# Editing a nanobody against an Enterococcus PTS EIIA type-4 domain-containing protein

The site on this target, a PTS EIIA type-4 domain-containing protein from Enterococcus, posed a problem of mixed chemistry. Its helices and adjoining loops placed aromatic rings and methionines beside charged side chains. A binder had to cover nonpolar surface without cutting those charges off from water or a suitable partner.

Target sequence: MIGIIIATHDHLAESLLKTAEAILGDQSCVETLNIEPGATGIQAKVEQVAEQVLKENDELIWLVDMFGGTPFRYASYCMMDDPRQALVTGVNLPMLLQALVNREITAKKLAQLLELEGKQTIRRI

Starting nanobody: QLQLVESGGGLVQAGGSMRLSCAASRNIADDIGGWHRQAPGKQRELVAKILETYPKAADSVKGRFTISRDNTKNTVYLQMNSLKVEDTAVYYCAALDLEEYPIYWGQGTQVTVSS

All structures and binding outcomes here came from prediction, and none was measured. Numbering is sequential along each chain and follows no antibody scheme. Residues belong to the nanobody unless assigned to the target. Each step was compared with the baseline, the best design up to that point.

## 1. I32->A/Y101->G

I32->A/Y101->G made a far poorer predicted binder and was discarded. I32 in CDR1 had rested against target S76, Y77 and M80, while Y101 in CDR3 had covered target F72 and hydrogen-bonded to target S76. With both side chains cut back, the nanobody could not be placed reliably. Lost nonpolar contact was a likely cause, although the two edits could not be separated.

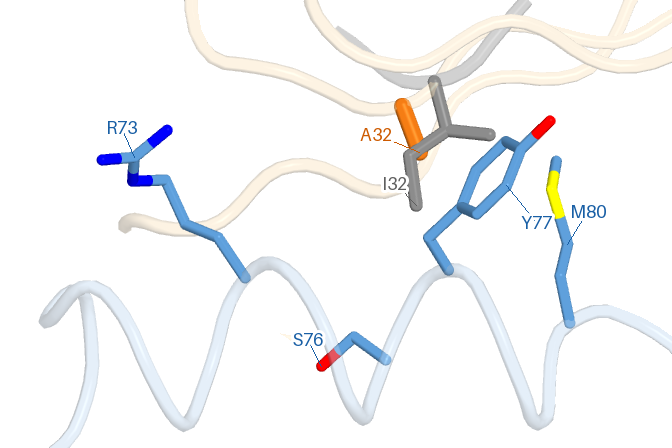
I32->A beside target R73, S76, Y77 and M80, with the old side chain in gray, the new one in orange and target residues in blue. Here and below, any dashes link polar atoms that lie close in one sampled model; the text goes by what most predictions agree on, which may be fewer bonds.

## 2. G33->A

G33->A left predicted binding about the same and was not kept. This CDR1 glycine had made no lasting contact, and the added methyl group only grazed target M80, apparently too lightly to matter.

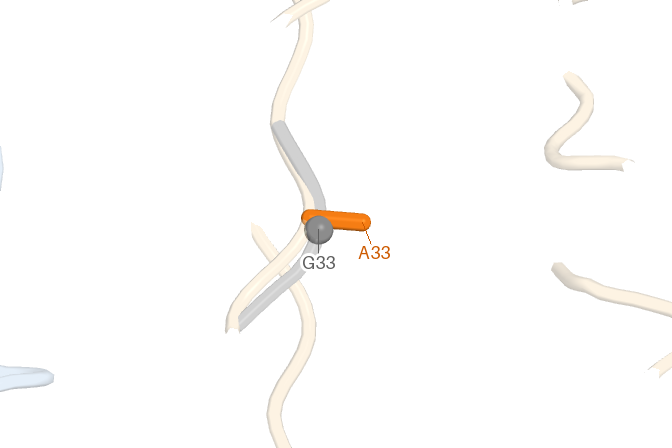
G33->A, with no target residue near enough to draw.

## 3. A57->S/I103->R

The modelled interface improved with A57->S/I103->R, which became the baseline. Neither original residue had engaged the target steadily, nor did the new S57 in CDR2. R103 in CDR3 lay against target M80 and formed a salt bridge with target D81, and elsewhere Y54 gained contact with target E47. Arginine's long chain and charged tip suit a methionine beside an acid, but this step did not establish which edit helped.

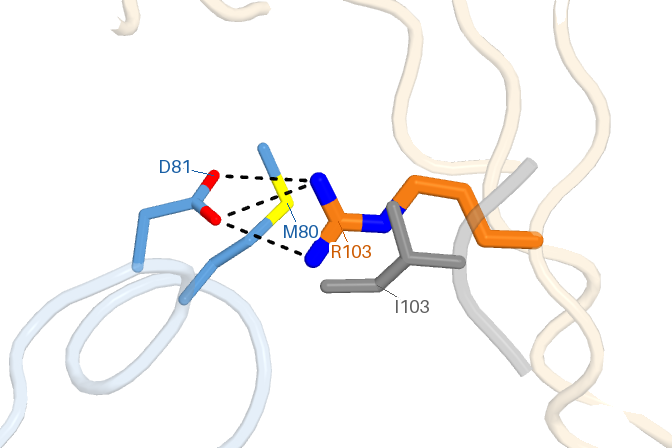
I103->R beside target M80 and D81.

## 4. P102->I

P102->I was predicted to strengthen binding and was carried forward. Neither residue at this CDR3 position held a target contact. Elsewhere, framework L46 met target D81 and L98 met target F72, while Y54 lost contact with target E47 and Y101 lost its hydrogen bond to target S76. Removing proline's backbone constraint may have let the loop settle differently.

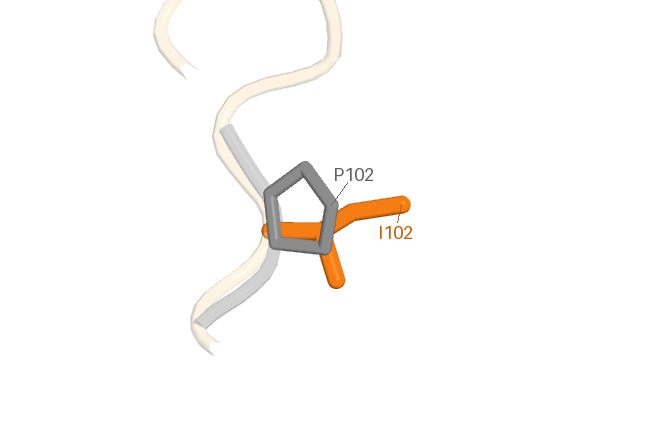
P102->I, with no target residue within drawing range.

## 5. K49->F/I50->W

By the model, K49->F/I50->W was far less likely to bind, and the baseline stood. In CDR2, K49 had lain against target Y77 and M80 and shared backbone-mediated hydrogen bonds with that tyrosine, which I50 only brushed. The variant had no dependable binding geometry, perhaps because adjacent bulky rings disrupted this close fit.

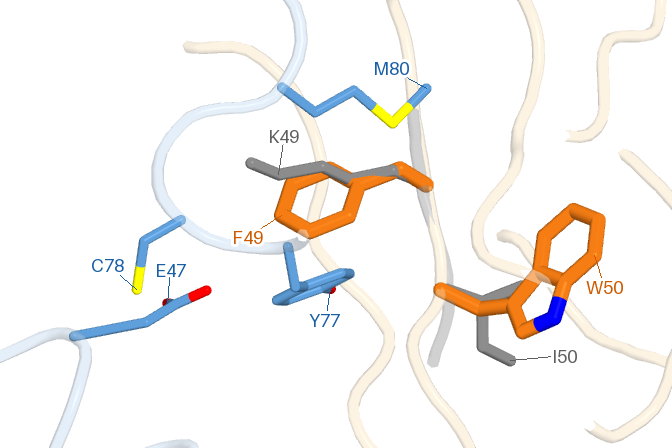
K49->F/I50->W laid onto the earlier design's pose, with target E47, Y77, C78 and M80.

## 6. I50->E/R103->K

I50->E/R103->K gave a poorer predicted binder and was dropped. K103 preserved the salt bridge to target D81, and E50 skimmed target Y77 as isoleucine had. The losses appeared elsewhere, as L46 left target D81 and L51 left target Y74. Contacts at the edited positions did not explain the result.

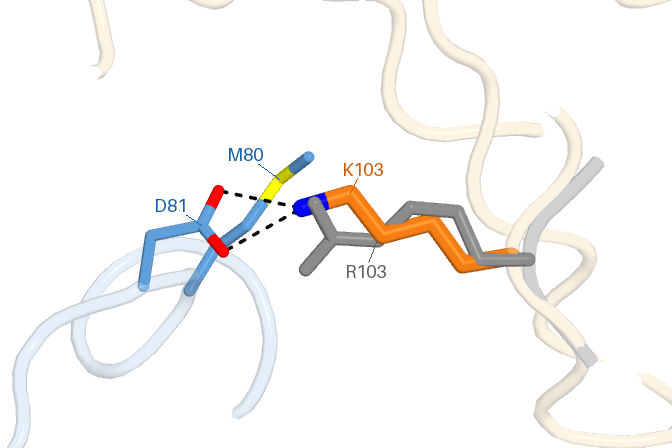
R103->K beside target M80 and D81.

## 7. E52->D

The modelled interface held level with E52->D, so glutamate stayed. The shorter CDR2 acid retained the salt bridge to target R73 but gave up the hydrogen bond to target Y74. This suggested that the charge pairing mattered more than the extra reach.

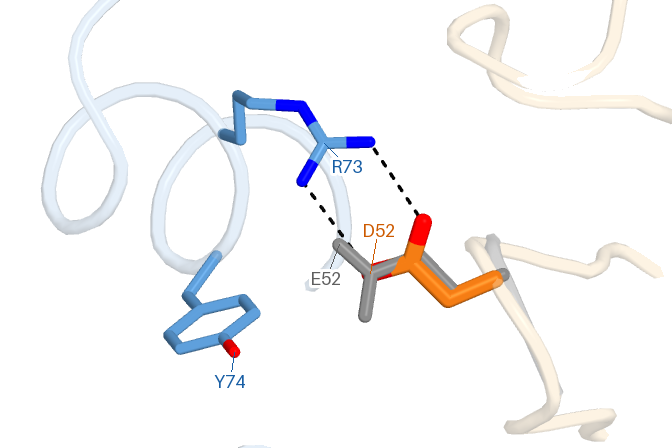
E52->D beside target R73 and Y74.

## 8. E99->D

E99->D made little difference to predicted binding and was not adopted. Both acids at this CDR3 position only glanced off target F67, so shortening the side chain probably had little to disturb.

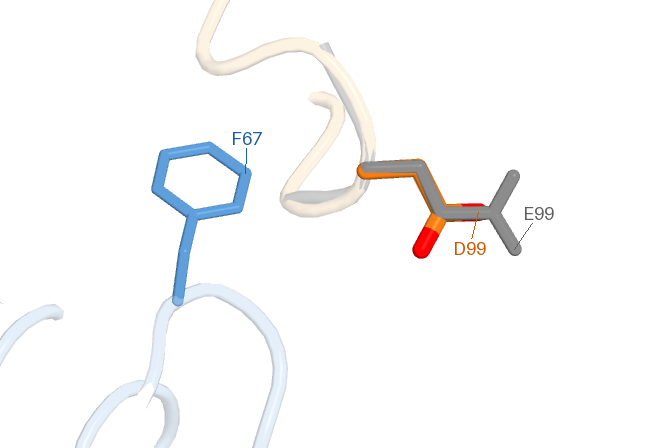
E99->D near target F67.

## 9. K56->R/Y101->R

K56->R/Y101->R was predicted to weaken binding greatly and was rejected. K56 in CDR2 had formed salt bridges with target E47 and E51 and a backbone hydrogen bond to target Y77. Y101 had leaned on target F67 and F72. No convincing arrangement emerged for the variant. Arginine kept the charge at 56 but changed its shape, and at 101 it put a charge in place of a ring; either could have contributed.

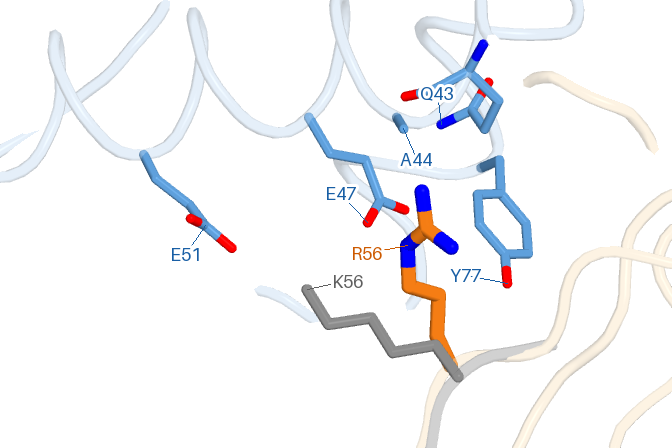
K56->R laid onto the earlier design's pose, with target Q43, A44, E47, E51 and Y77.

## 10. L98->W

With L98->W the modelled interface deteriorated, and leucine was retained. L98 in CDR3 had fitted against target F72 and R73. Tryptophan still reached target R73 but exchanged target F72 for G68 and G69. The larger ring seemingly fitted poorly in leucine's place, and glycines offered less nonpolar surface than phenylalanine.

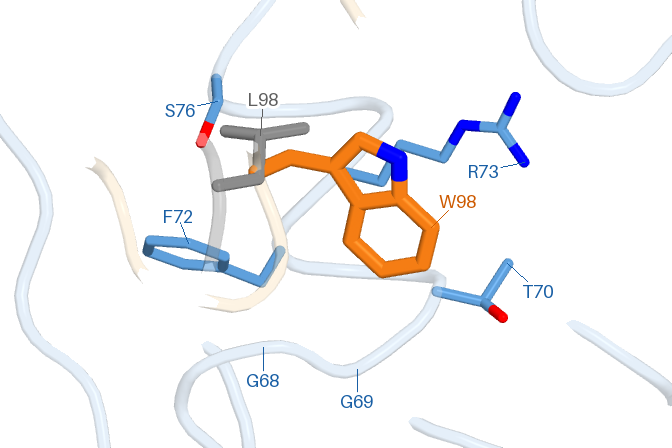
L98->W among target G68, G69, T70, F72, R73 and S76.

## 11. E52->Q/Y101->F

E52->Q/Y101->F was less likely to bind, by the model, and was set aside. F101 kept tyrosine's contacts with target F67 and F72. Neutral Q52 lost both the salt bridge to target R73 and the hydrogen bond to target Y74, and L51 also slipped off that arginine. Together with step 7, this pointed toward the lost charge, although the edits were not tested separately.

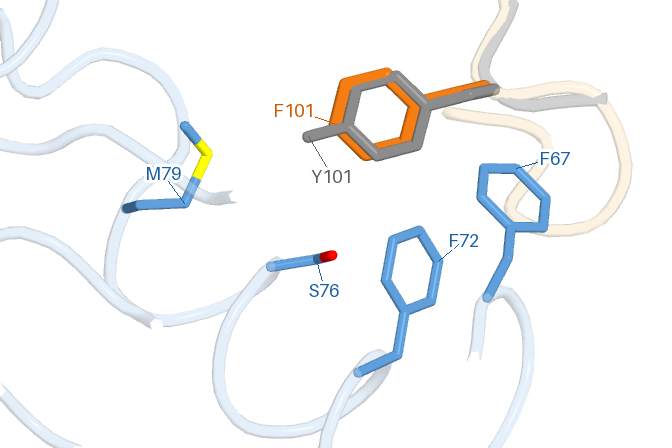
Y101->F beside target F67, F72, S76 and M79.

## 12. R103->I

The reversion R103->I produced a comparable predicted binder, and the baseline kept arginine. Isoleucine only grazed target M80, and target D81 lost both its salt bridge and its hydrogen bond with H36. The backbone of L46 bonded to that aspartate instead, possibly compensating, while Y101 shifted from target F67 to target S76. The salt bridge gained in step 3 thus appeared dispensable in this background.

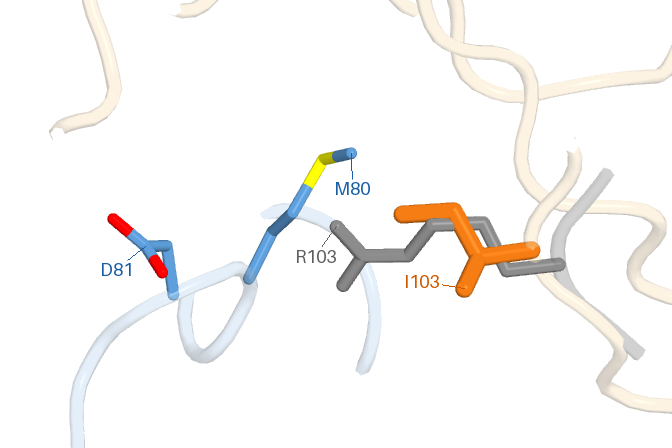
R103->I beside target M80 and D81.

## 13. Y54->W/E99->R

Y54->W/E99->R yielded a better predicted binder and became the baseline. Y54 in CDR2 had rested on target Q43. Tryptophan spread across target Q43, V46, E47, Y74, Y77 and C78 while keeping the backbone hydrogen bond to target Y77. R99, like the glutamate, scarcely met target F67, and Y101 lost its contact there. The indole's broader coverage was the more plausible explanation, but neither edit was isolated.

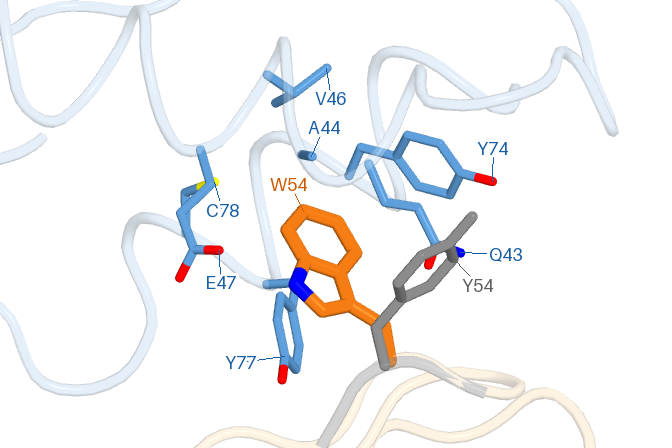
Y54->W among target Q43, A44, V46, E47, Y74, Y77 and C78.

## 14. L51->D/L98->Q

The modelled interface deteriorated sharply with L51->D/L98->Q, which was discarded. L51 in CDR2 had nestled among target R73, Y74 and Y77, and L98 against target F72 and R73. The variant's position on the target was uncertain. Polar groups are costly to remove from water and probably substituted poorly for leucines against these rings.

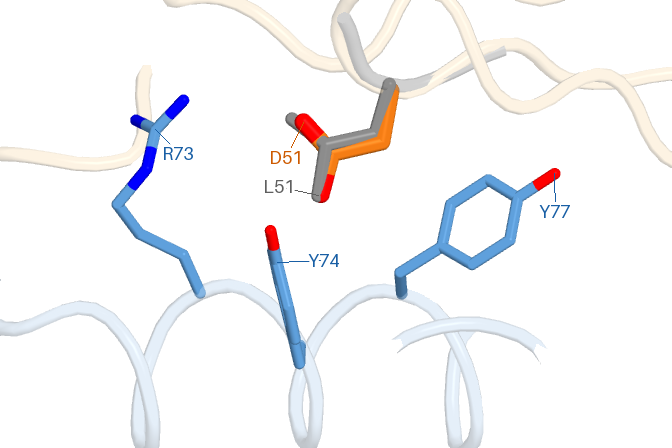
L51->D laid onto the earlier design's pose, with target R73, Y74 and Y77.

## 15. E52->W/P55->F

E52->W/P55->F made a much poorer predicted binder and was not kept. W52 lay against target R73 and Y74 but lacked glutamate's salt bridge and its hydrogen bonds to target Q43 and Y74. F55 in CDR2, like proline, only skimmed target Y77. K49 lost its backbone hydrogen bond to target Y77, L51 left target Y74, and L46 left target D81. Lost polar pairing, a distorted loop or both may have been responsible.

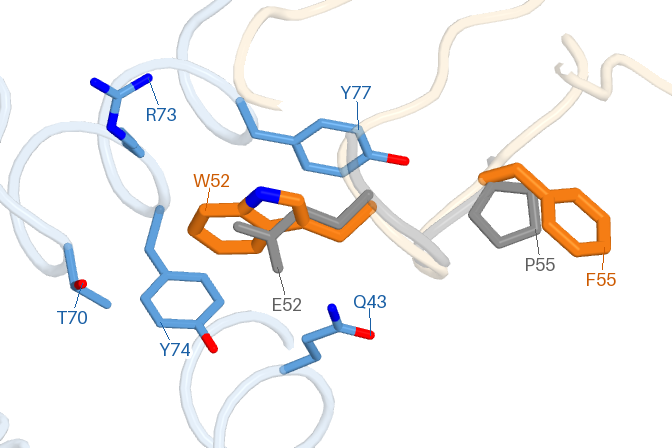
E52->W/P55->F with target Q43, T70, R73, Y74 and Y77.

## 16. R99->G/I102->P

By the model, R99->G/I102->P made binding much less likely, and the baseline was unchanged. Position 99 remained marginal to target F67, and 102 still had no stable contact. Elsewhere, K49 gained bonds to target M80 and D81 and K56 met target Y77, but I32, H36 and E52 lost their links to target S76, D81 and Q43, respectively. Glycine and proline may have reshaped CDR3, a reading consistent with step 4.

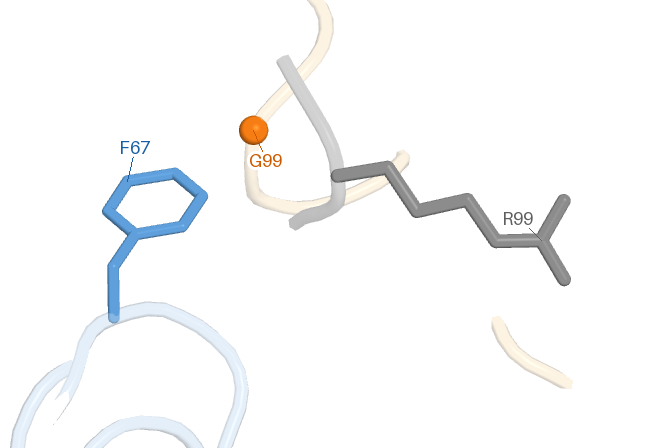
R99->G near target F67.

## 17. L51->V/R99->M

L51->V/R99->M was predicted to weaken binding severely and was dropped. Valine kept contact with target R73 and Y77 but traded target Y74 for Q43, while M99 stayed at the fringe of target F67. Hydrogen bonds from the D30 backbone to target R73 and from E52 to target Q43 disappeared, as did L46's contact with target D81. Leucine's length and shape may have mattered beyond its hydrophobicity, though an effect of M99 could not be excluded.

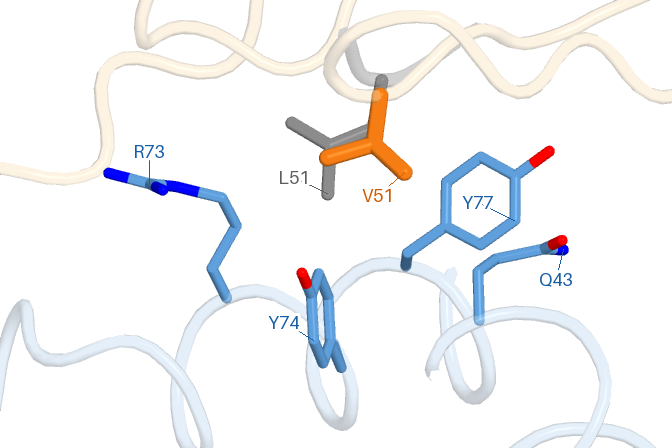
L51->V among target Q43, R73, Y74 and Y77.

## 18. Y101->D

Y101->D was a poorer predicted binder, so tyrosine remained. Its ring had covered target F72, whereas aspartate found no lasting partner, and L46 lost contact with target D81. A short, strongly hydrated acid appeared ill suited to this aromatic patch.

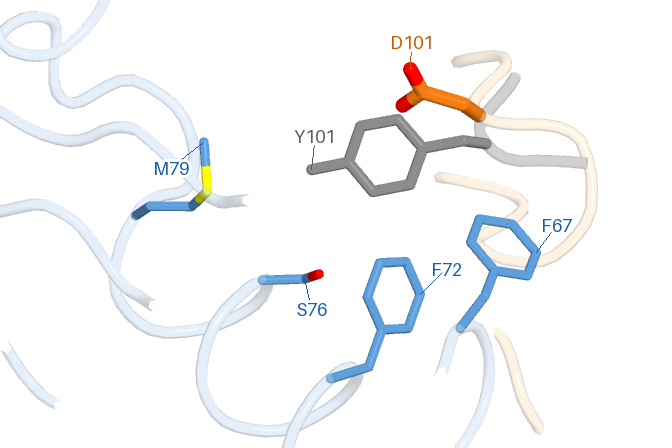
Y101->D beside target F67, F72, S76 and M79.

## The resulting design and the target's preferences

The best design came from step 13 and carried Y54->W/A57->S/E99->R/P102->I/I103->R. It was a far better predicted binder than the starting nanobody, and its interface was modelled with confidence.

Final sequence: QLQLVESGGGLVQAGGSMRLSCAASRNIADDIGGWHRQAPGKQRELVAKILETWPKSADSVKGRFTISRDNTKNTVYLQMNSLKVEDTAVYYCAALDLREYIRYWGQGTQVTVSS

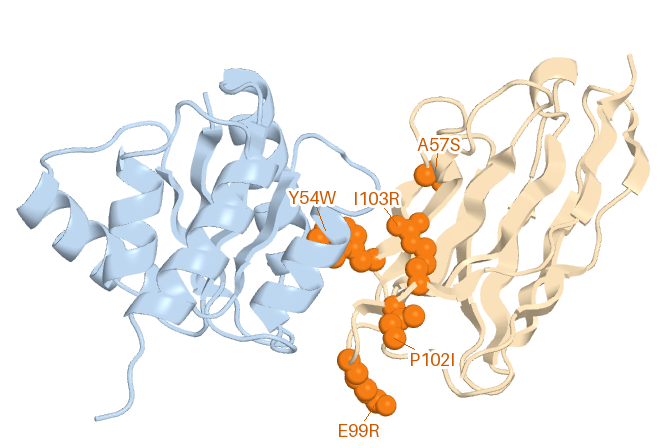
The whole final complex, with the target in pale blue, the nanobody in pale orange and side chains that differ from the start as orange spheres.

The predictions favored close nonpolar coverage of target F72, Y74 and Y77, supplied by leucines at 51 and 98, isoleucine at 32, tryptophan at 54 and an aromatic ring at 101. Around this core, the favored design placed an acid at 52 against target R73, K56 against target E47 and E51, and K49 along target Y77 and M80. H36, L46 and R103 met target D81, although the salt bridge there appeared optional. Isoleucine was preferred to proline at 102 despite making no steady contact.

Single edits argued against tryptophan at 98 and aspartate at 101. With less certainty about individual positions, paired edits argued against shortening L51 or making it polar, removing the acid at 52, crowding 49 and 50 with rings, and truncating 32 and 101. Overall, the predictions favored well-fitted hydrophobic side chains on the target's rings, with complementary charges alongside.